# Fitting a helical minibinder to a bacterial thioesterase-like protein

This site on a bacterial thioesterase-like protein mixes acidic and basic side chains with exposed backbone and small nonpolar patches. Water already suits much of such a surface, so a binder must compensate for the water it displaces. The starting design is an 81-residue minibinder with two helices.

Target sequence: MTPYTAVPLEPHQETALPEWVDYNGHMNVAYYVMVFDHGTDKLLDHIGLGKDYREQTGQTLFVVESHVTYEYEVRAGDGLRVTSLILGHDDKRLHVFHHMLRTENDVLAATNELMFVHVDLAARRSATFPQQAVRRIEALTKAQSALPRPPQAGRAIGLKTKGSVVP

Starting binder: MALSPEERAFAEYERKQRRLYRRDDRKMRRARREFRRNGGDSGEAFRRYRRENDRIQDEYKREERRLRIELMRREERARNQ

In silico complex, binder last:
Amino acid sequence: MTPYTAVPLEPHQETALPEWVDYNGHMNVAYYVMVFDHGTDKLLDHIGLGKDYREQTGQTLFVVESHVTYEYEVRAGDGLRVTSLILGHDDKRLHVFHHMLRTENDVLAATNELMFVHVDLAARRSATFPQQAVRRIEALTKAQSALPRPPQAGRAIGLKTKGSVVP
Amino acid sequence: MALSPEERAFAEYERKQRRLYRRDDRKMRRARREFRRNGGDSGEAFRRYRRENDRIQDEYKREERRLRIELMRREERARNQ
């Protein structure tokens, strides 16, 4: 399996625009997050939990935790592809992992690990996923089951000490 | 293995979405090639590329939403049968 470039969900595509880069020509970290959010929108549309779902039901997903790694620079004019993996779910939460790739050579630019909670906006509390969404989440997870778990998933920010003992 | 009507509707949506994505990908690759061929370093070249990129993305979003609406209608028909 080619990791992360050939996932069962078609990726989001976007171009890095001139206004996204600083005077050194490198994309600002905020725009990495924005591009990941656009990838999230595509995933949510696919599983039926996107904007139309929110408008029809008053229910949606909120991001409650996010972890980003910055792996390679992005410059104006670069093509970007966001691929999306479901790492898991329960009755109210969805665990997602995005890879941002540069389209010309599939170099990994960044990763984004996310936890979502499904909420009822009027009730202002978490709510269980509808069964149709659960079926789509499970189908996508199964279709992705041959892909390896991303090495960045679950990684903690920290400093390694010299000669540390492996547990 | 017989798919339910709802499962068939979603599978067809997925196939159509994949075709739409491949068409969109070809247009984006062409736009990037033209941008690079035209020098790719002037403000005008970037503005032209941005306009073409926006046009392609707008078309994709409209078509993808049409596919989702079709899916929702087929899902409703399946529930009423």

Each round applies one or more swaps to the incumbent, the best design so far. All structures, and all gains, losses and ties, are computational estimates rather than measurements.

## Polar contacts along both helices

In round 1, D25N/R68H is predicted to impair binding severely. Binder Asp25 starts out hydrogen bonded to target Gln13 and paired with target Arg81, while binder Arg68 forms salt bridges with target Asp45 and Asp52. The variant cannot be placed reliably. Lost charge pairing is a plausible cause, but either swap could be responsible.

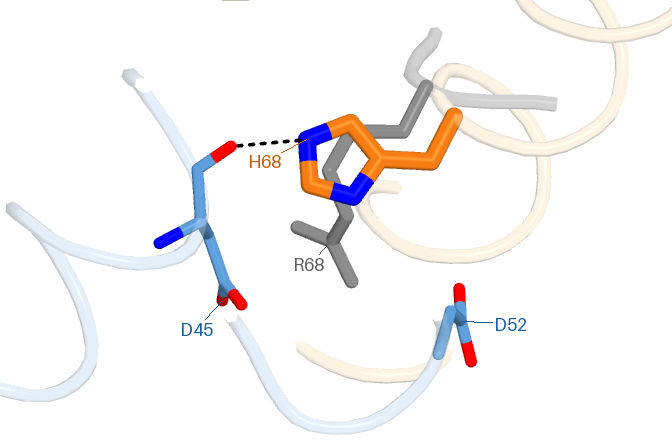
R68H, with the old side chain gray, the new one orange and target Asp45 and Asp52 blue. These views use one predicted model apiece and draw its polar contacts as dashes; the text goes by what most predictions agree on, which may be fewer bonds.

In round 2, predicted engagement of the target by the F35H/N53R/Y60T variant wanes sharply. In the incumbent, Phe35 grazes target Gly77, and Asn53 and Tyr60 hydrogen bond to target Thr15 and Lys42, respectively. No dependable arrangement emerges afterward, and the individual effects cannot be separated.

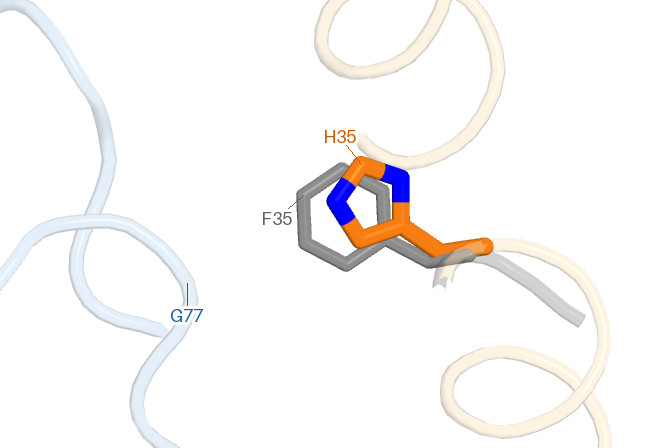
F35H near target Gly77, with the variant overlaid on the earlier pose.

Engineered into the incumbent in round 3, R68W is predicted to loosen binding greatly. This lone swap on helix 2 leaves the binding geometry uncertain. A bulky, neutral indole presumably cannot replace a flexible cation beside target Asp45 and Asp52.

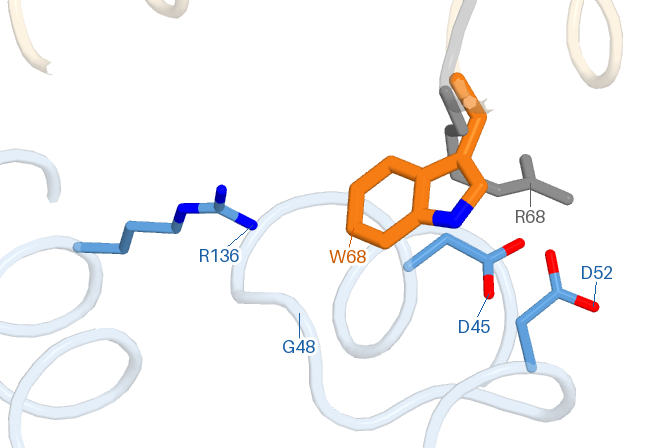
R68W among target Asp45, Gly48, Asp52 and Arg136.

In round 4, Q57L/R68A is expected to weaken binding substantially. Binder Gln57 only skims target Gln13 and Glu14 beforehand, and the variant has no convincing placement. Leucine may contribute, but histidine, tryptophan and alanine at binder position 68 all give up a dependable positive charge.

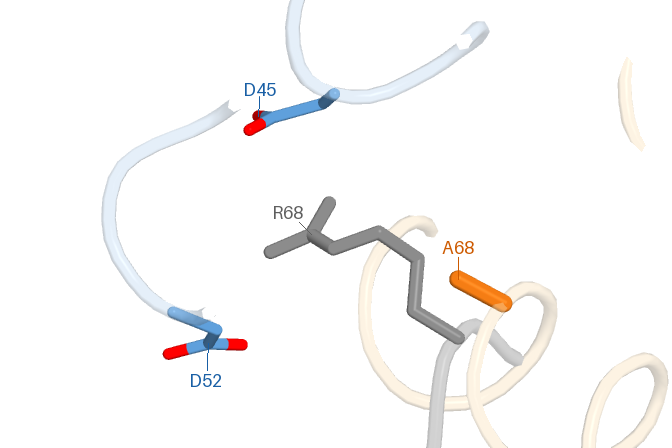
R68A beside target Asp45 and Asp52.

## Around target Gln13 and Gly77

In round 5, modelled engagement by the Y21M/D25K variant falls steeply. The binder loses the Tyr21 ring that lies against target Glu10, Pro11 and Gln13, and reverses the charge facing target Arg81. Either could hurt, though the new complex is too uncertain to interpret.

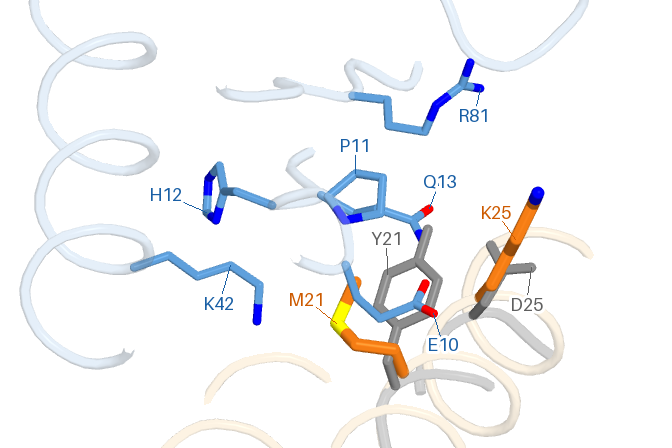
Y21M/D25K with target Glu10, Pro11, Gln13 and Arg81.

Introduced in round 6, D24Q/M28L/R79E tightens predicted binding and becomes the incumbent. Binder Asp24 and Met28 hardly reach target Gln13, whereas Gln24 hydrogen bonds to it and Leu28 rests against it. Binder Gln57 gains a bond to its backbone, although binder Arg36 loses a salt bridge to target Glu104. Position 79 makes no lasting contact either way, so a closer fit around target Gln13 is the likeliest explanation.

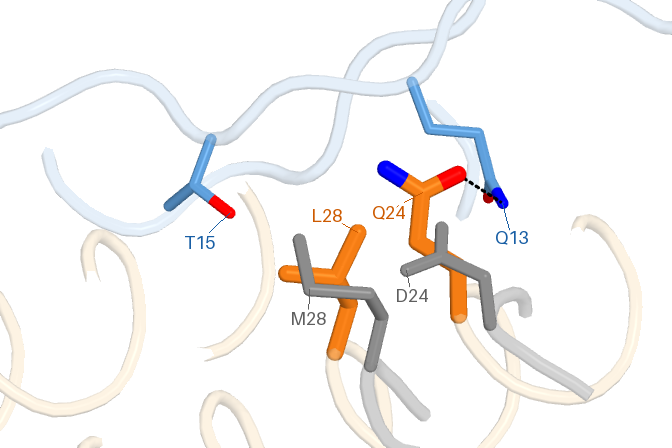
D24Q/M28L beside target Gln13 and Thr15.

In round 7, R32I/E75Q is predicted to impair binding heavily. Binder Arg32 lies against target Gly79, which the shorter isoleucine only brushes. Binder Gln75 still hydrogen bonds to target Gln132, but a hydrogen bond replaces the salt bridge to target Arg136. Reduced reach and weaker charge pairing may both matter.

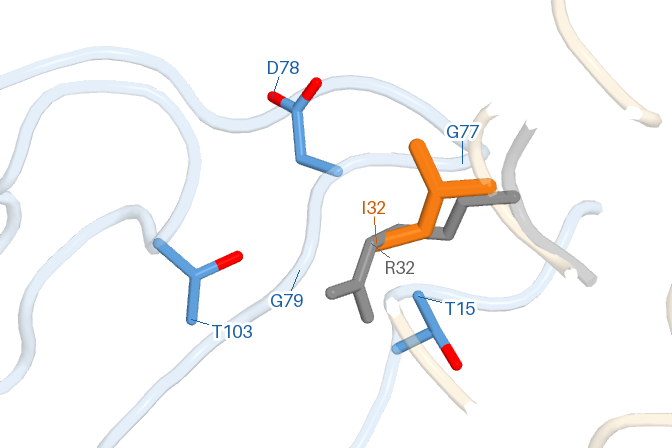
R32I near target Gly77, Gly79 and Thr103.

In round 8, computed engagement by the I69K variant persists essentially unchanged, and the incumbent stays. Neither side chain holds a contact with the target. Binder Arg68 loses its bridge to target Asp52, suggesting that this particular pairing is dispensable.

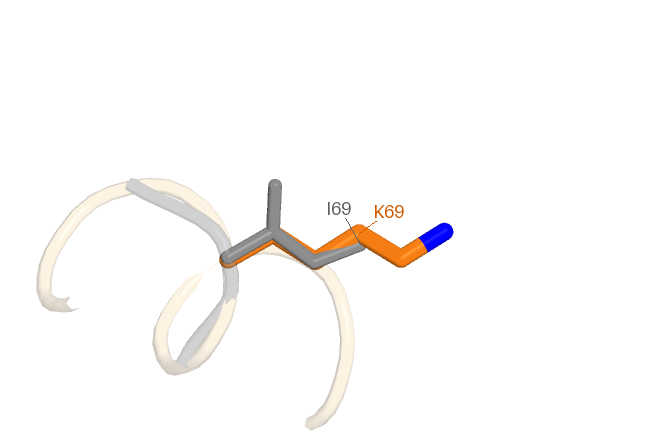
I69K, with no target residue near enough to draw.

Built into the incumbent in round 9, F35W is expected to tighten binding and is carried forward. Both rings sit on target Gly77, where the absence of a side chain may let the broader indole cover more backbone. Elsewhere, binder Arg36 regains its bridge to target Glu104 and contacts around target Gln13 rearrange, so part of the benefit may be indirect.

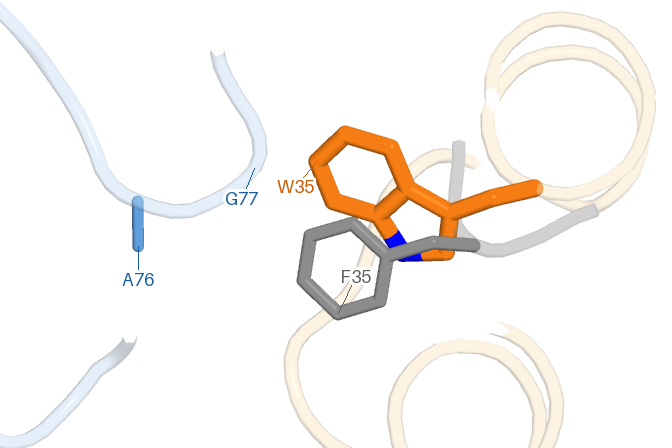
F35W beside target Ala76 and Gly77.

## The face of helix 1 and its neighbours

In round 10, F10W/R29Q is predicted to damage binding badly. Binder Phe10 nestles against target His46 and Arg136, but tryptophan keeps only the arginine contact, and binder Glu14 also leaves target His46. Binder Gln29 removes a positive charge from beside target Arg81, yet any relief is outweighed, perhaps by a poorer fit of the larger ring.

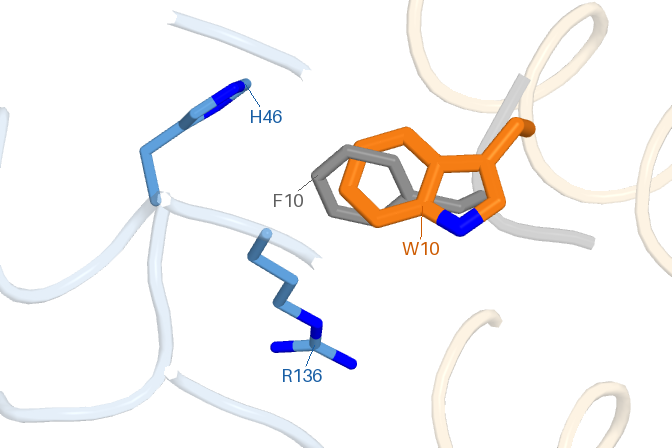
F10W with target His46 and Arg136.

In round 11, predicted engagement by the D25S variant wanes. Serine retains the hydrogen bond to target Gln13 but loses aspartate's packing there, while binder Phe46 and Tyr49 give up contacts with target Gly77. New hydrogen bonds to target Gln13 from binder Tyr21 and Gln24 do not compensate. The negative charge, also removed by asparagine and lysine earlier, may be useful here.

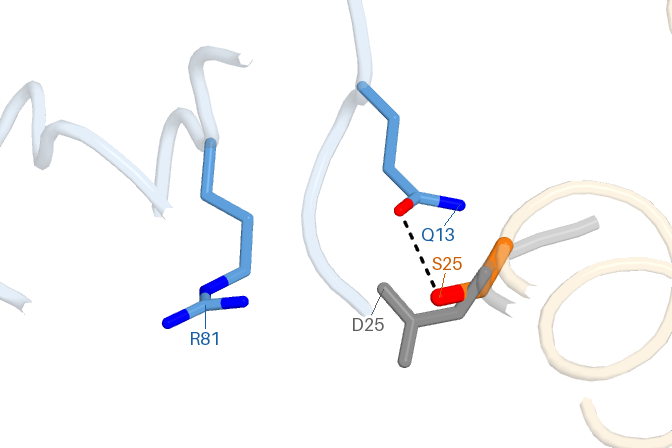
D25S near target Gln13 and Arg81.

Added in round 12, R18G/R36K/R50L roughly preserves modelled binding and is not kept. The binder sheds salt bridges from Arg18 to target Glu10, Arg36 to target Asp78 and Glu104, and Arg50 to target Glu19. Binder Leu50 meets target Pro18, whereas arginine lay on target Leu17. Either these bridges contribute little or new contacts offset their loss.

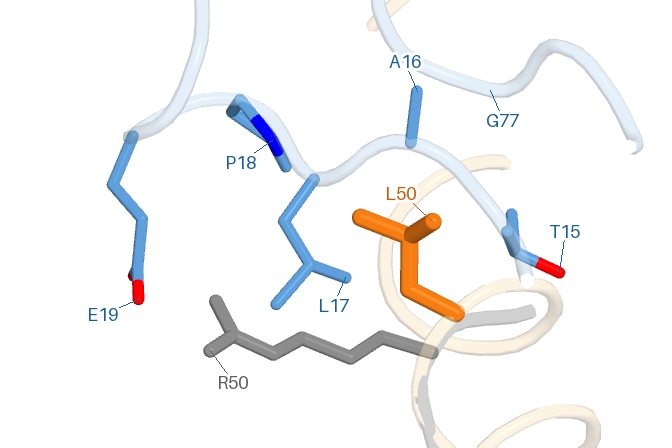
R50L beside target Leu17, Pro18 and Glu19.

In round 13, R18H/Y21H/Q57E is expected to impair binding greatly. Binder His18 trades a salt bridge to target Glu10 for a hydrogen bond, and binder Glu57 loses the bond to the target's Gln13 backbone, possibly because a carboxylate cannot donate one. Binder His21 keeps tyrosine's packing partners and adds hydrogen bonds to target Pro11 and Gln13, so extra bonds alone are a poor guide.

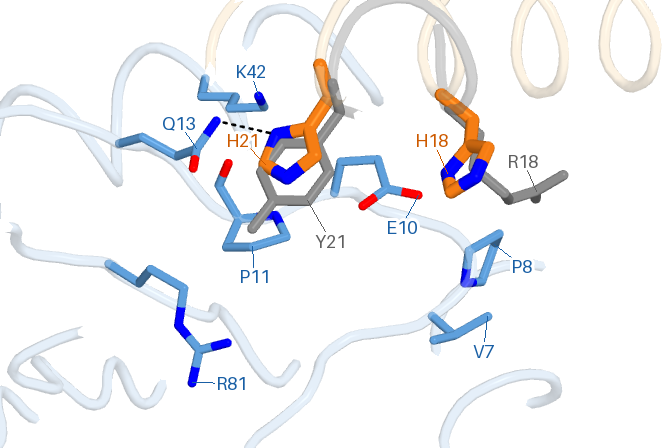
R18H/Y21H with target Glu10, Pro11 and Gln13.

In round 14, engagement by the F10I/Q24K/Y60H variant is expected to decline. Binder Ile10 loses the ring's contacts with target His46 and Arg136, and binder His60 scarcely reaches target Lys42, tyrosine's hydrogen bond partner. Binder Lys24 bonds to the backbone of target Gln13, apparently without making up the difference.

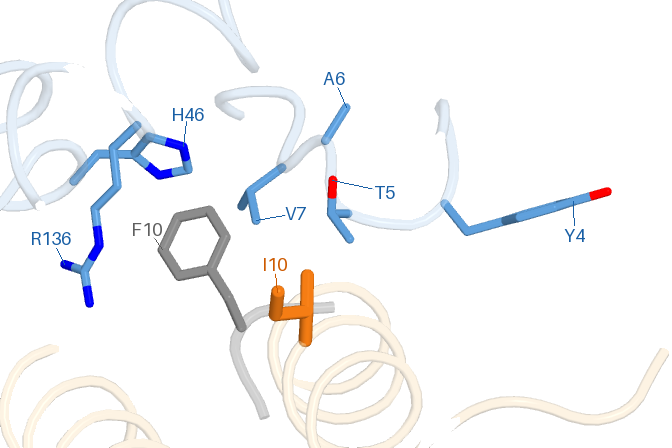
F10I near target Val7, His46 and Arg136.

## Helix 2 and the surface it shares with helix 1

Placed in the incumbent in round 15, R74K preserves predicted binding and is not adopted. Both side chains are positive and neither engages the target consistently, which fits the neutral result.

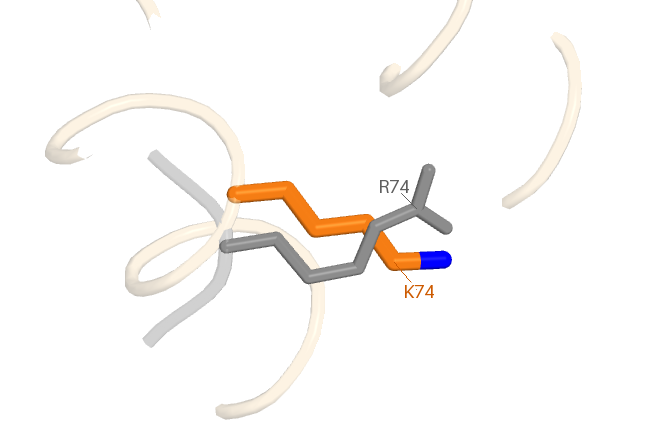
R74K, with no target residue within drawing range.

In round 16, F46H/Y49L is predicted to improve binding, and the variant becomes the incumbent. Binder His46 keeps phenylalanine's contact with target Pro18 but releases target Ala76 and Gly77. Binder Leu49 settles on target Leu17 and Pro18, whereas tyrosine lay against target Thr15 and Gly77. Binder Arg32 now hydrogen bonds to that threonine. Matching leucine to a nonpolar patch plausibly helps, although neither swap is tested alone.

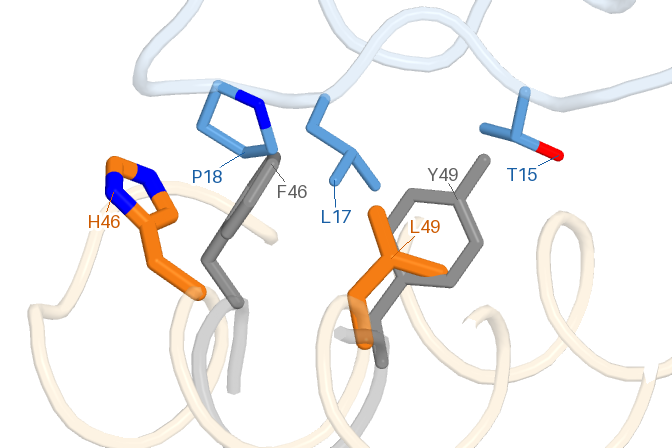
F46H/Y49L near target Thr15, Leu17 and Pro18, with the old binder overlaid on the new pose.

In round 17, computed engagement by the D25Q/L49N/Q57H variant weakens. The binder's polar Asn49 only grazes target Leu17 and Pro18, and its His57 leans on target Glu14 instead of bonding to the backbone of target Gln13. Position 25 makes only marginal contact before and after, so the visible losses lie on helix 2.

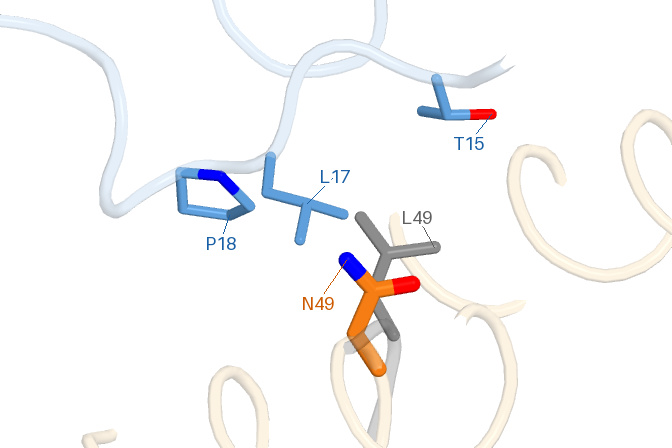
L49N beside target Thr15, Leu17 and Pro18.

Engineered into the incumbent in round 18, F10M/Q24E leaves predicted binding about level and is not retained. Binder Glu24 reproduces glutamine's hydrogen bonding and packing with target Gln13. Binder Met10 loses target His46 and only brushes target Arg136. Gains elsewhere, including a bond from binder Asn53 to target Thr15, may compensate.

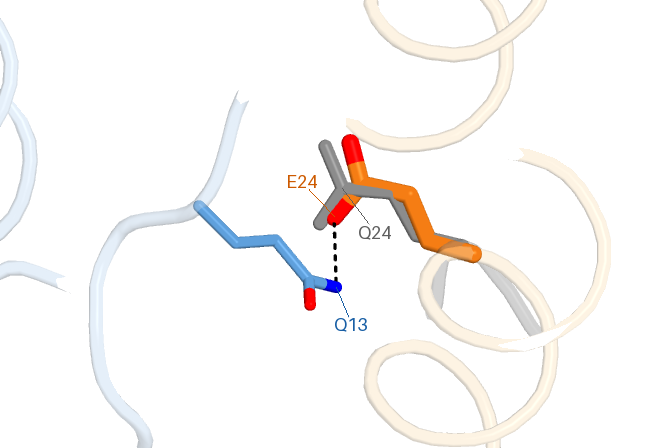
Q24E next to target Gln13.

## The whole interface

The best design is the round 16 variant, carrying D24Q/M28L/F35W/F46H/Y49L/R79E. Its predicted binding is far better than that of the starting design, and its interface is modelled with confidence.

Final binder: MALSPEERAFAEYERKQRRLYRRQDRKLRRARREWRRNGGDSGEAHRRLRRENDRIQDEYKREERRLRIELMRREERAENQ

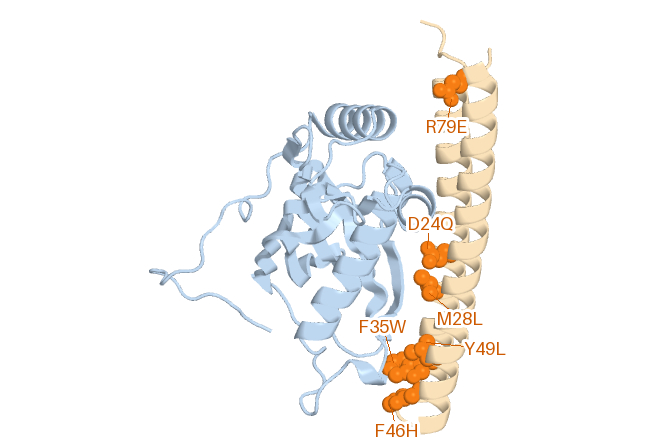
The final complex, with the target pale blue, the binder pale orange and side chains that differ from the start as orange spheres.

The predictions favor a binder that surrounds target Gln13, with Tyr21 and Leu28 for packing, glutamine or glutamate at 24 for hydrogen bonding, and Gln57 to meet the backbone. They also favor a broad ring at binder position 35 over target Gly77, the only gain traced to a single swap, and a nonpolar Leu49 on target Leu17 and Pro18, accompanied by binder His46.

Farther along, the models favor keeping binder Arg68 beside target Asp45. Aspartate is preferred at binder position 25, although its slight final contact does not explain why. Combined swaps give weaker support for binder Arg32 reaching target Gly79, Tyr60 bonding to target Lys42, and Glu75 pairing with target Arg136. Phenylalanine suits binder position 10, where methionine may be tolerated.

The predictions argue against removing the charge at binder positions 25 or 68 and, less certainly, against tryptophan or isoleucine at 10 and a small polar residue at 49. They leave more freedom at 69 and 74, which have no stable target contact, and they tolerate the joint loss of the arginines at 18, 36 and 50.